# Shaping a nanobody against PqqA binding protein

How can a binder cover greasy side chains without stranding the charged groups beside them? That is the problem posed by this largely helical site on PqqA binding protein from Rhodobacterales, where isoleucines and aromatic rings lie among aspartates and arginines.

Target sequence: MDPGMDPGAIPTLPRGVRLHRDRVRDQWVLLAPERAVTLDPIAHAILSEIDGTRSFAEITETLATRYAAPREQITADAAGFLQALQARRFLDLAT

Starting nanobody: QWQLVESGGGLVQAGGSLRLSCTASGFSSSINFMGWYRQTAGNEREWVAAILRSGFTIYADSVKGRFTISRDNAKNTVYLQMNSLKPEDTAVYYCAATEGSRGVLLAGYYYWGQGTPVTVSS

Predicted structure:
């Protein structure tokens, strides 16, 4: 486990932040009230598992099963991505 | 100066196979995200498959079970093994990459190759 991410943390999209399909550009976007970020397919896959109730450990287990990939590799990638979103205030991590 | 060089495209009969490759060079830091996109005339570029340095992979629904993405981190090279090809797979295939920190990066920092054409005849 990446030491910078609590496996028990519960990621949550803050109020007003949501996934949005940009049908014109055929891409996913993470929308906030005054800003947006465009998501690549892996970013979208990770964010699609966030529901405000599952822990980071549960989310990474689901991703590993769905994509048949080593749990430790997914954990490191997802931790880095979610921490970057948290730093930009697109995501809350509750413990 | 950075480069992304695709190869392996060509003409193939339906049901056939092709293996695309793309080598990244001249980047100042390691390449985390690598992916394949494709584009037909008059349409937007669509995502096909993606892979991270860690080996984490995902596929578009239209290619699951037929295409396999892989990479050689030592060579900064990504491959796309395309099996059971169909005429609707006809497109120009583009390699995409991002330099990076760990984690999935935002699309605004993508670097694109020149593309390699693939034609699947019936």
């Amino acid at each position: 486990m990446d030491p910078g991410m609590d496996p028990g943390a519960i990621p949550t999209l803050p109020r007003g932040v949501r996934l949005h399909r940009d049908r014109v550009r055929d891409q996913w976007v993470l929308l906030a009230p005054e800003r947006a970020v465009t998501l690549d397919p892996i970013a979208h896959a990770i964010l699609s598992e966030i529901d405000g109730t599952r822990s980071f450990a549960e989310i990474t287990e689901t991703l590993a099963t769905r994509y048949a990939a080593p749990r430790e590799q997914i954990t490191a990638d997802a931790a880095g991505f979610l921490q970057a979103l948290q730093a930009r205030r697109f995501l809350d991590l509750a413990t | 100066q950075w480069q992304l060089v695709e190869s392996g495209g060509g003409l193939v009969q339906a049901g056939g196979s092709l293996r695309l490759s793309c080598t990244a060079s001249g980047f100042s830091s390691s390449i985390n995200f690598m992916g394949w996109y494709r584009q037909t005339a008059g349409n937007e570029r669509e995502w096909v498959a993606a892979i991270l340095r860690s080996g984490f992979t995902i596929y578009a629904d239209s290619v699951k079970g037929r295409f396999t993405i892989s990479r050689d981190n030592a060579k900064n090279t990504v491959y796309l093994q395309m099996n059971s090809l169909k005429p609707e797979d006809t497109a120009v295939y583009y390699c995409a990459a991002t330099e990076g920190s760990r984690g999935v990066l935002l699309a605004g920092y993508y670097y694109w190759g020149q593309g390699t054409p693939v034609t699947v005849s019936s």

All structures and outcomes here are computed, and none is measured. Residues are numbered sequentially along each chain, not by an antibody scheme. Every substitution is in the nanobody, and each variant is built on and compared with the baseline, the best design so far.

## F33I

Should F33I go into affinity maturation? No; it is predicted to undermine binding severely. In CDR1, Phe33 rests against target Asp40, Pro41 and Ile42, whereas the Ile33 variant cannot be placed reliably on the target. A smaller, branched side chain probably cannot replace the ring's broad face.

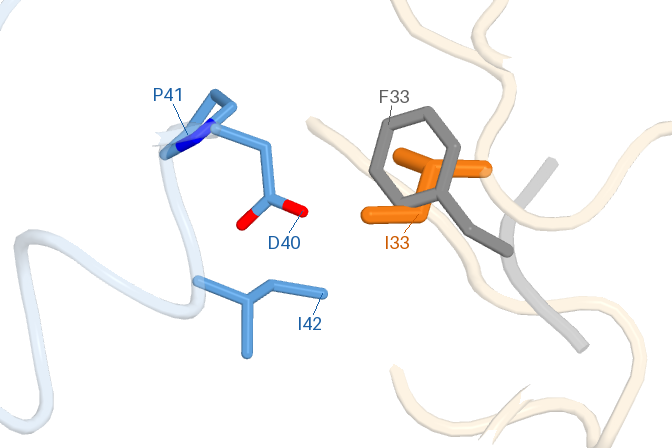
F33I beside target Asp40, Pro41 and Ile42, with the old side chain gray, the new one orange and target residues blue. These views use one predicted model apiece and draw its polar contacts as dashes; the discussion ignores those that don't recur across predictions.

## L105G

Does L105G strengthen or weaken the complex? It is predicted to do neither, so the baseline stands. Leu105 in CDR3 only grazes target Asp40, and glycine is similarly tentative near Leu39, Asp40 and Ala43. The leucine side chain apparently contributes little.

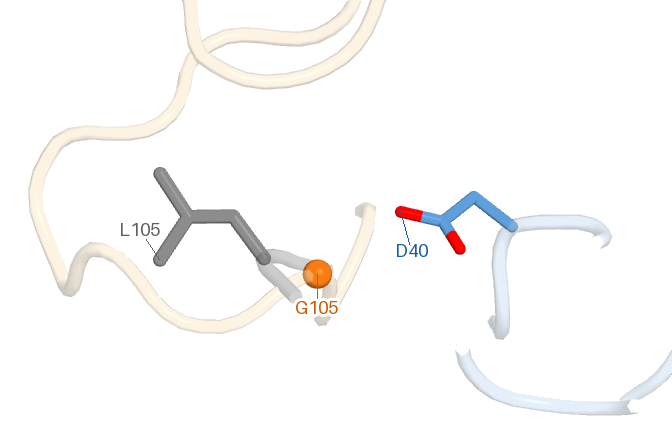
L105G beside target Asp40.

## F56W

What happens to binding with F56W? Predicted binding goes up, and this variant becomes the baseline. Phe56 in CDR2 lies against target Ile42 and Ile74. Tryptophan keeps those contacts, reaches Ile46, Leu63, Tyr67 and Asp77, and adds a backbone hydrogen bond with Gln73. Its larger ring system seems to fill this mostly hydrophobic space between helices more completely.

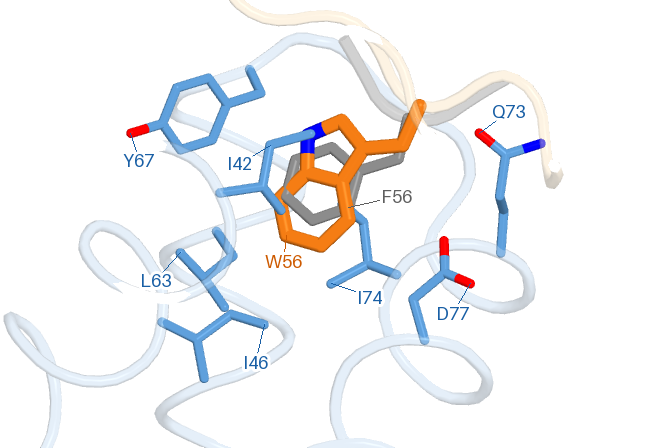
F56W among target Ile42, Ile46, Leu63, Tyr67, Gln73, Ile74 and Asp77.

## L52Y, S54I, G103R and L105Y

Do L52Y, S54I, G103R and L105Y together make a better binder? No, the prediction is a far worse one, with no dependable bound arrangement. In the baseline's CDR2, Leu52 contacts target Ile42 and Asp77, while Ser54 hydrogen-bonds to target Gln73 and Asp77. CDR3's Gly103 and Leu105 hardly engage. Crowding and loss of the serine hydroxyl are plausible causes, but no single substitution can be blamed.

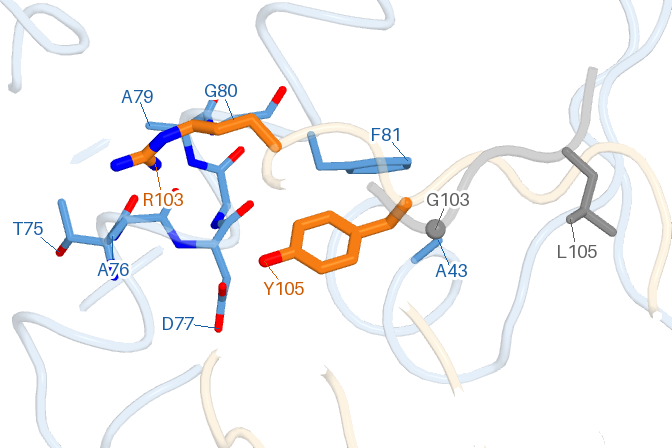
L105Y and G103R, with the variant laid onto the earlier design's pose, near target Ala43 and Thr75 through Phe81.

## L106I

Is L106I worth including in affinity maturation? It is optional; predicted binding seems unaffected, and leucine stays. Leu106 in CDR3 leans on target Arg88, which isoleucine merely brushes. That contact appears to matter little.

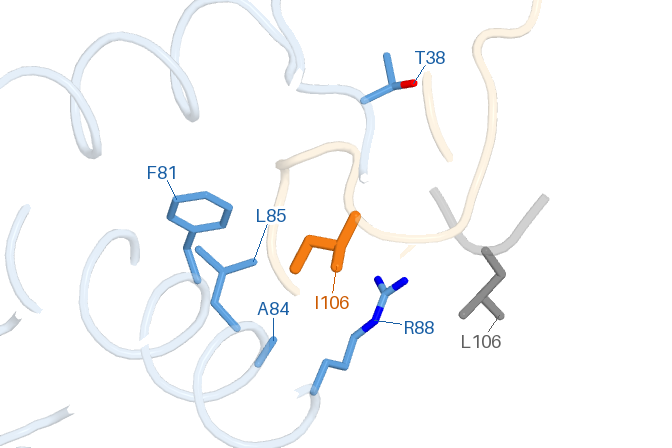
L106I near target Phe81, Ala84, Leu85 and Arg88, with the old binder laid onto the new pose.

## S54K

Does S54K strengthen or weaken the complex? It greatly weakens the modelled complex. Ser54 sits against target Gln73, with a backbone hydrogen bond to it and a hydrogen bond to Asp77. Lysine only skims these residues, and the binder's Trp56 loses contact with target Tyr67. A positive charge near aspartate looks attractive, but lysine is probably too long to reproduce serine's close fit.

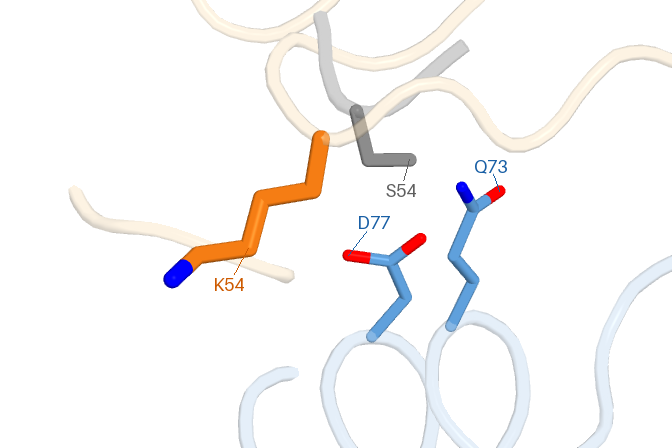
S54K beside target Gln73 and Asp77.

## S101T

What happens to binding with S101T? It is expected to stay put, and the baseline is kept. Neither serine nor threonine at this CDR3 position makes lasting contact with the target, so the extra methyl group presumably has nothing to engage.

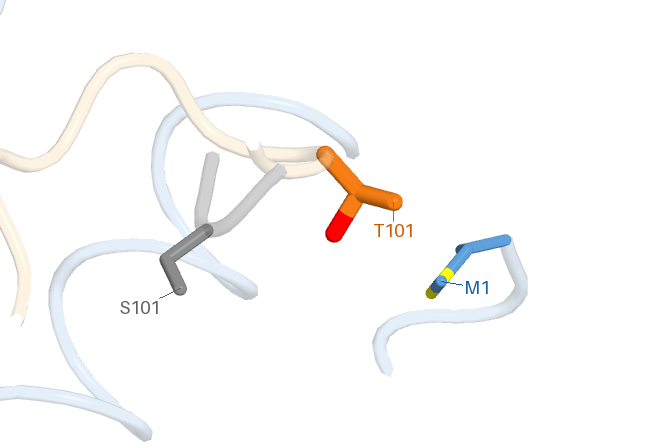
S101T with target Met1, the old binder superimposed on the new pose.

## G103W

Does G103W make a better binder? No, it is predicted to be about the same, and glycine remains. Gly103 has no consistent partner, while tryptophan settles against target Ala84 and Arg88. The added contacts bring no evident benefit, and they do not reveal why.

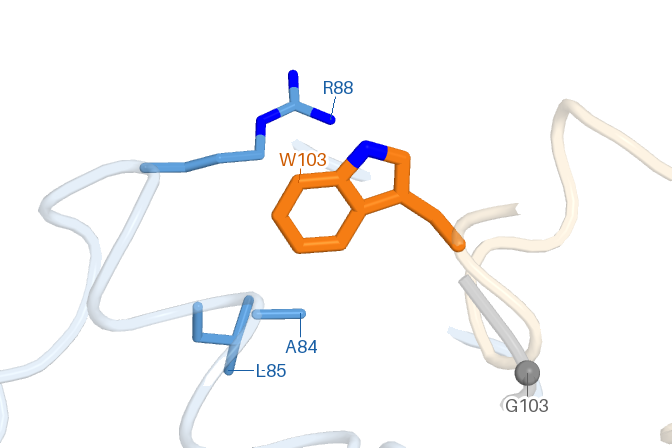
G103W near target Ala84, Leu85 and Arg88, with the old binder laid onto the new pose.

## L105G alongside Trp56

Should L105G go into affinity maturation now that the binder has Trp56? It is optional; computed binding hardly changes, and the baseline stands. Leu105 lightly touches target Val37 and Thr38, whereas glycine forms a backbone hydrogen bond to Asp40. The binder's Val104 also gains contact with target Ile42 and Ala43, and its Tyr110 with target Leu39. The cost of ordering a more flexible loop may offset these gains.

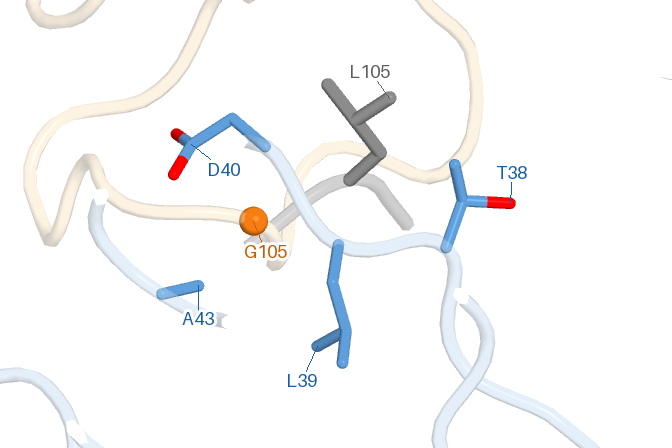
L105G near target Thr38, Leu39, Asp40 and Ala43, with the old binder fitted onto the new pose.

## W56K

Does W56K strengthen or weaken the complex? It is predicted to weaken it sharply. Trp56 nestles among target Ile42, Ile46, Leu63, Tyr67 and Ile74, but with lysine no trustworthy complex emerges. A slender, charged side chain would likely leave this hydrophobic space underfilled and be costly to strip of water.

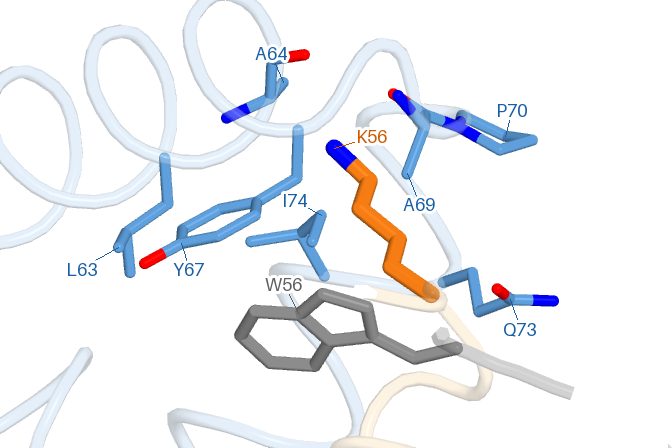
W56K near target Leu63, Tyr67, Gln73 and Ile74, with the variant laid onto the earlier design's pose.

## G103R

What happens to binding with G103R? Predicted binding holds level, so glycine is retained. Where Gly103 makes no stable contact, arginine just reaches target Ala84. As with tryptophan, the position seems to accept bulk without profiting from it.

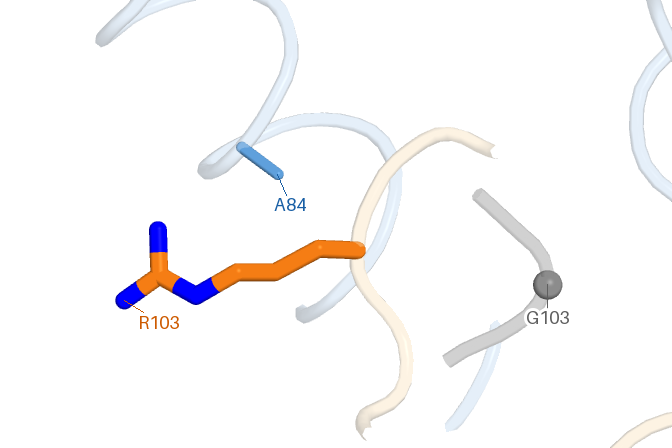
G103R beside target Ala84, with the old binder superimposed on the new pose.

## R102L, V104P, L105G and A107V

Do R102L, V104P, L105G and A107V together make a better binder? Yes, the prediction is a far better one, and all four CDR3 substitutions enter the baseline.

Arg102 lies against target Gly80, while its replacement, leucine, meets Arg88. Val104 grazes target Phe81, while proline rests on Gly80. Gly105 exchanges leucine's faint contacts for a backbone-to-backbone hydrogen bond with target Asp40. Ala107 has no steady partner in the preceding baseline, but valine lies along target Thr38, Leu39 and Asp40 and pairs its backbone with that of Thr38. Elsewhere, framework Trp47 gains a backbone hydrogen bond with target Asp26, and the binder's Tyr110 moves from target Asp40 to Gln27.

Proline's rigidity and glycine's freedom may together fit the loop to the target's backbone. No substitution earns individual credit, and L105G alone is neutral.

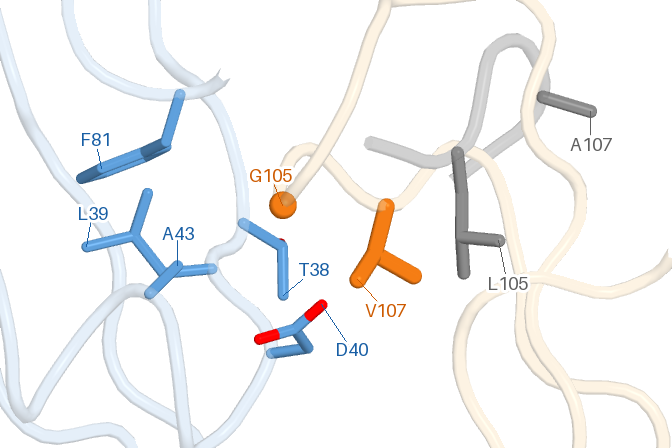
L105G and A107V near target Thr38, Leu39, Asp40, Ala43 and Phe81, with the old binder laid onto the new pose.

## G105I

Does G105I belong in affinity maturation? No; it is expected to undermine binding badly. Isoleucine contacts target Val37, Leu39 and Phe81 but gives up glycine's backbone bond to Asp40. The binder's Trp47, Pro104 and Leu106 lose their respective links to target Asp26, Gly80 and Phe81. Its Leu102 picks up Phe81, while framework Glu44 approaches the like-charged target Asp26. Since leucine and glycine are interchangeable in earlier baselines, the likely problem is a β-branched residue within this remodelled loop.

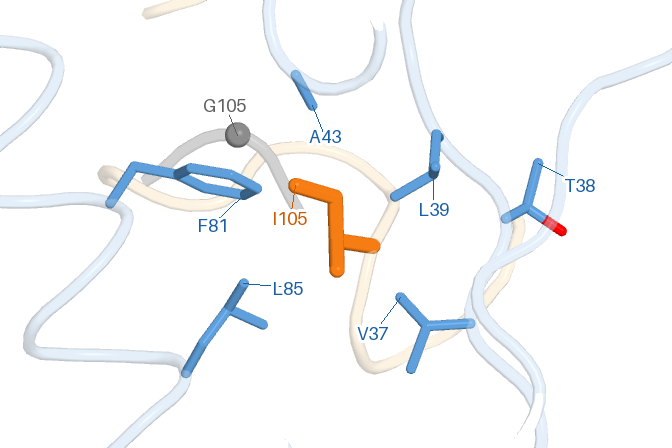
G105I near target Val37, Leu39 and Phe81, with the old binder fitted onto the new pose.

## A50T

Does A50T strengthen or weaken the complex? It weakens the computed complex considerably. Alanine and threonine at this CDR2 position both contact target Ile42, though the binder's Val107 loses target Leu39. The contacts scarcely explain so large an effect; the spot may be too tight for a bigger, polar side chain.

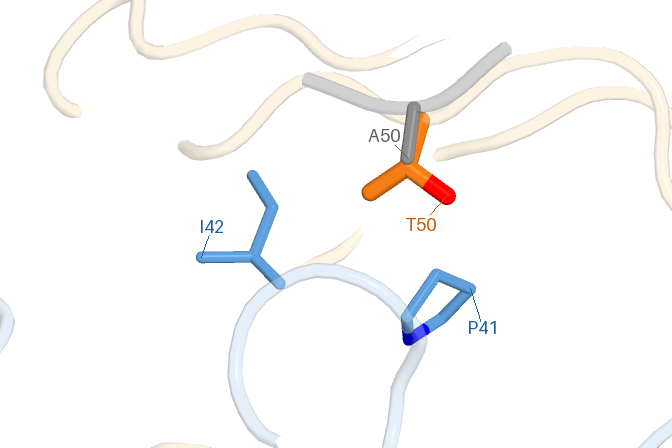
A50T beside target Pro41 and Ile42.

## L106I in the remodelled CDR3

What happens to binding with L106I in this loop? It is predicted to stay put, and leucine is kept. Leu106 now contacts target Val37, Phe81, Ala84 and Leu85, and isoleucine retains all but Phe81. Either isomer seems adequate for this hydrophobic patch.

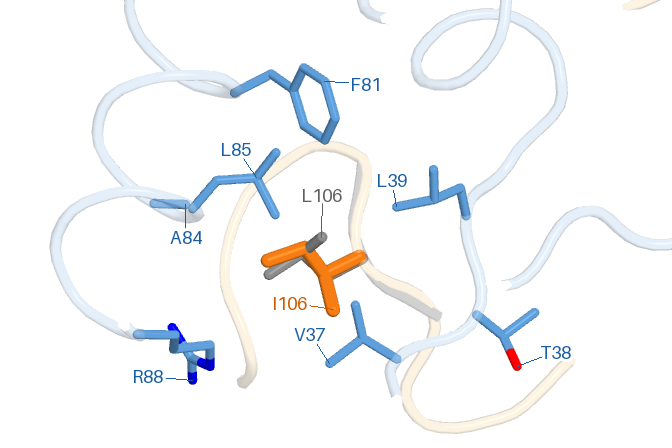
L106I among target Val37, Phe81, Ala84 and Leu85.

## F33W, L52G, W56M and P104R

Do F33W, L52G, W56M and P104R together make a better binder? No, a much worse one is predicted. Trp33 adds target Ile42 to phenylalanine's contacts with Asp40 and Pro41, but Gly52 nearly loses leucine's hold on target Ile42 and Asp77. Met56 keeps only target Ile42, Tyr67 and Ile74, and Arg104 trades proline's seat on target Gly80 for a glance at Ala84.

Despite new contacts from the binder's Ala50 and Tyr110, its Ser54, Gly105 and Val107 lose their backbone hydrogen bonds to the target. Thinner CDR2 packing and a disturbed CDR3 could both contribute, but their effects cannot be separated.

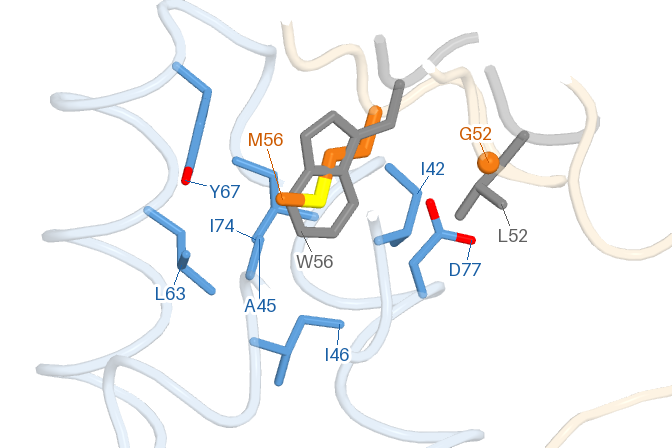
W56M and L52G among target Ile42, Ile46, Leu63, Tyr67, Ile74 and Asp77.

## The best design

The best design carries F56W, R102L, V104P, L105G and A107V, and is predicted to bind far better than the starting nanobody.

Final sequence: QWQLVESGGGLVQAGGSLRLSCTASGFSSSINFMGWYRQTAGNEREWVAAILRSGWTIYADSVKGRFTISRDNAKNTVYLQMNSLKPEDTAVYYCAATEGSLGPGLVGYYYWGQGTPVTVSS

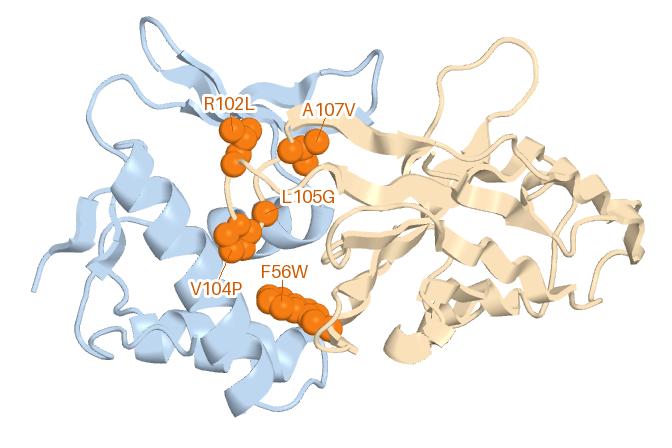
The whole final complex, with the target pale blue, the binder pale orange and side chains that differ from the start as orange spheres.

## What this target wants

The predictions favor hydrophobic cover around target Pro41 and Ile42, supplied by the binder's Phe33, Trp47, Ala50, Leu52, Trp56 and Ile58. They prefer a large aromatic at position 56, a ring at 33, a small side chain at 50, and serine at 54 to hydrogen-bond with target Gln73 and Asp77.

In CDR3 they favor Leu102, Pro104, Gly105 and Val107 as a set, with backbone pairing to target Thr38 and Asp40, and either leucine or isoleucine at binder position 106. The substitutions tried at 101 and 103 offer no predicted gain. The predictions argue against lysine at 54 or 56, isoleucine at 33, threonine at 50, and isoleucine at 105 in the remodelled loop.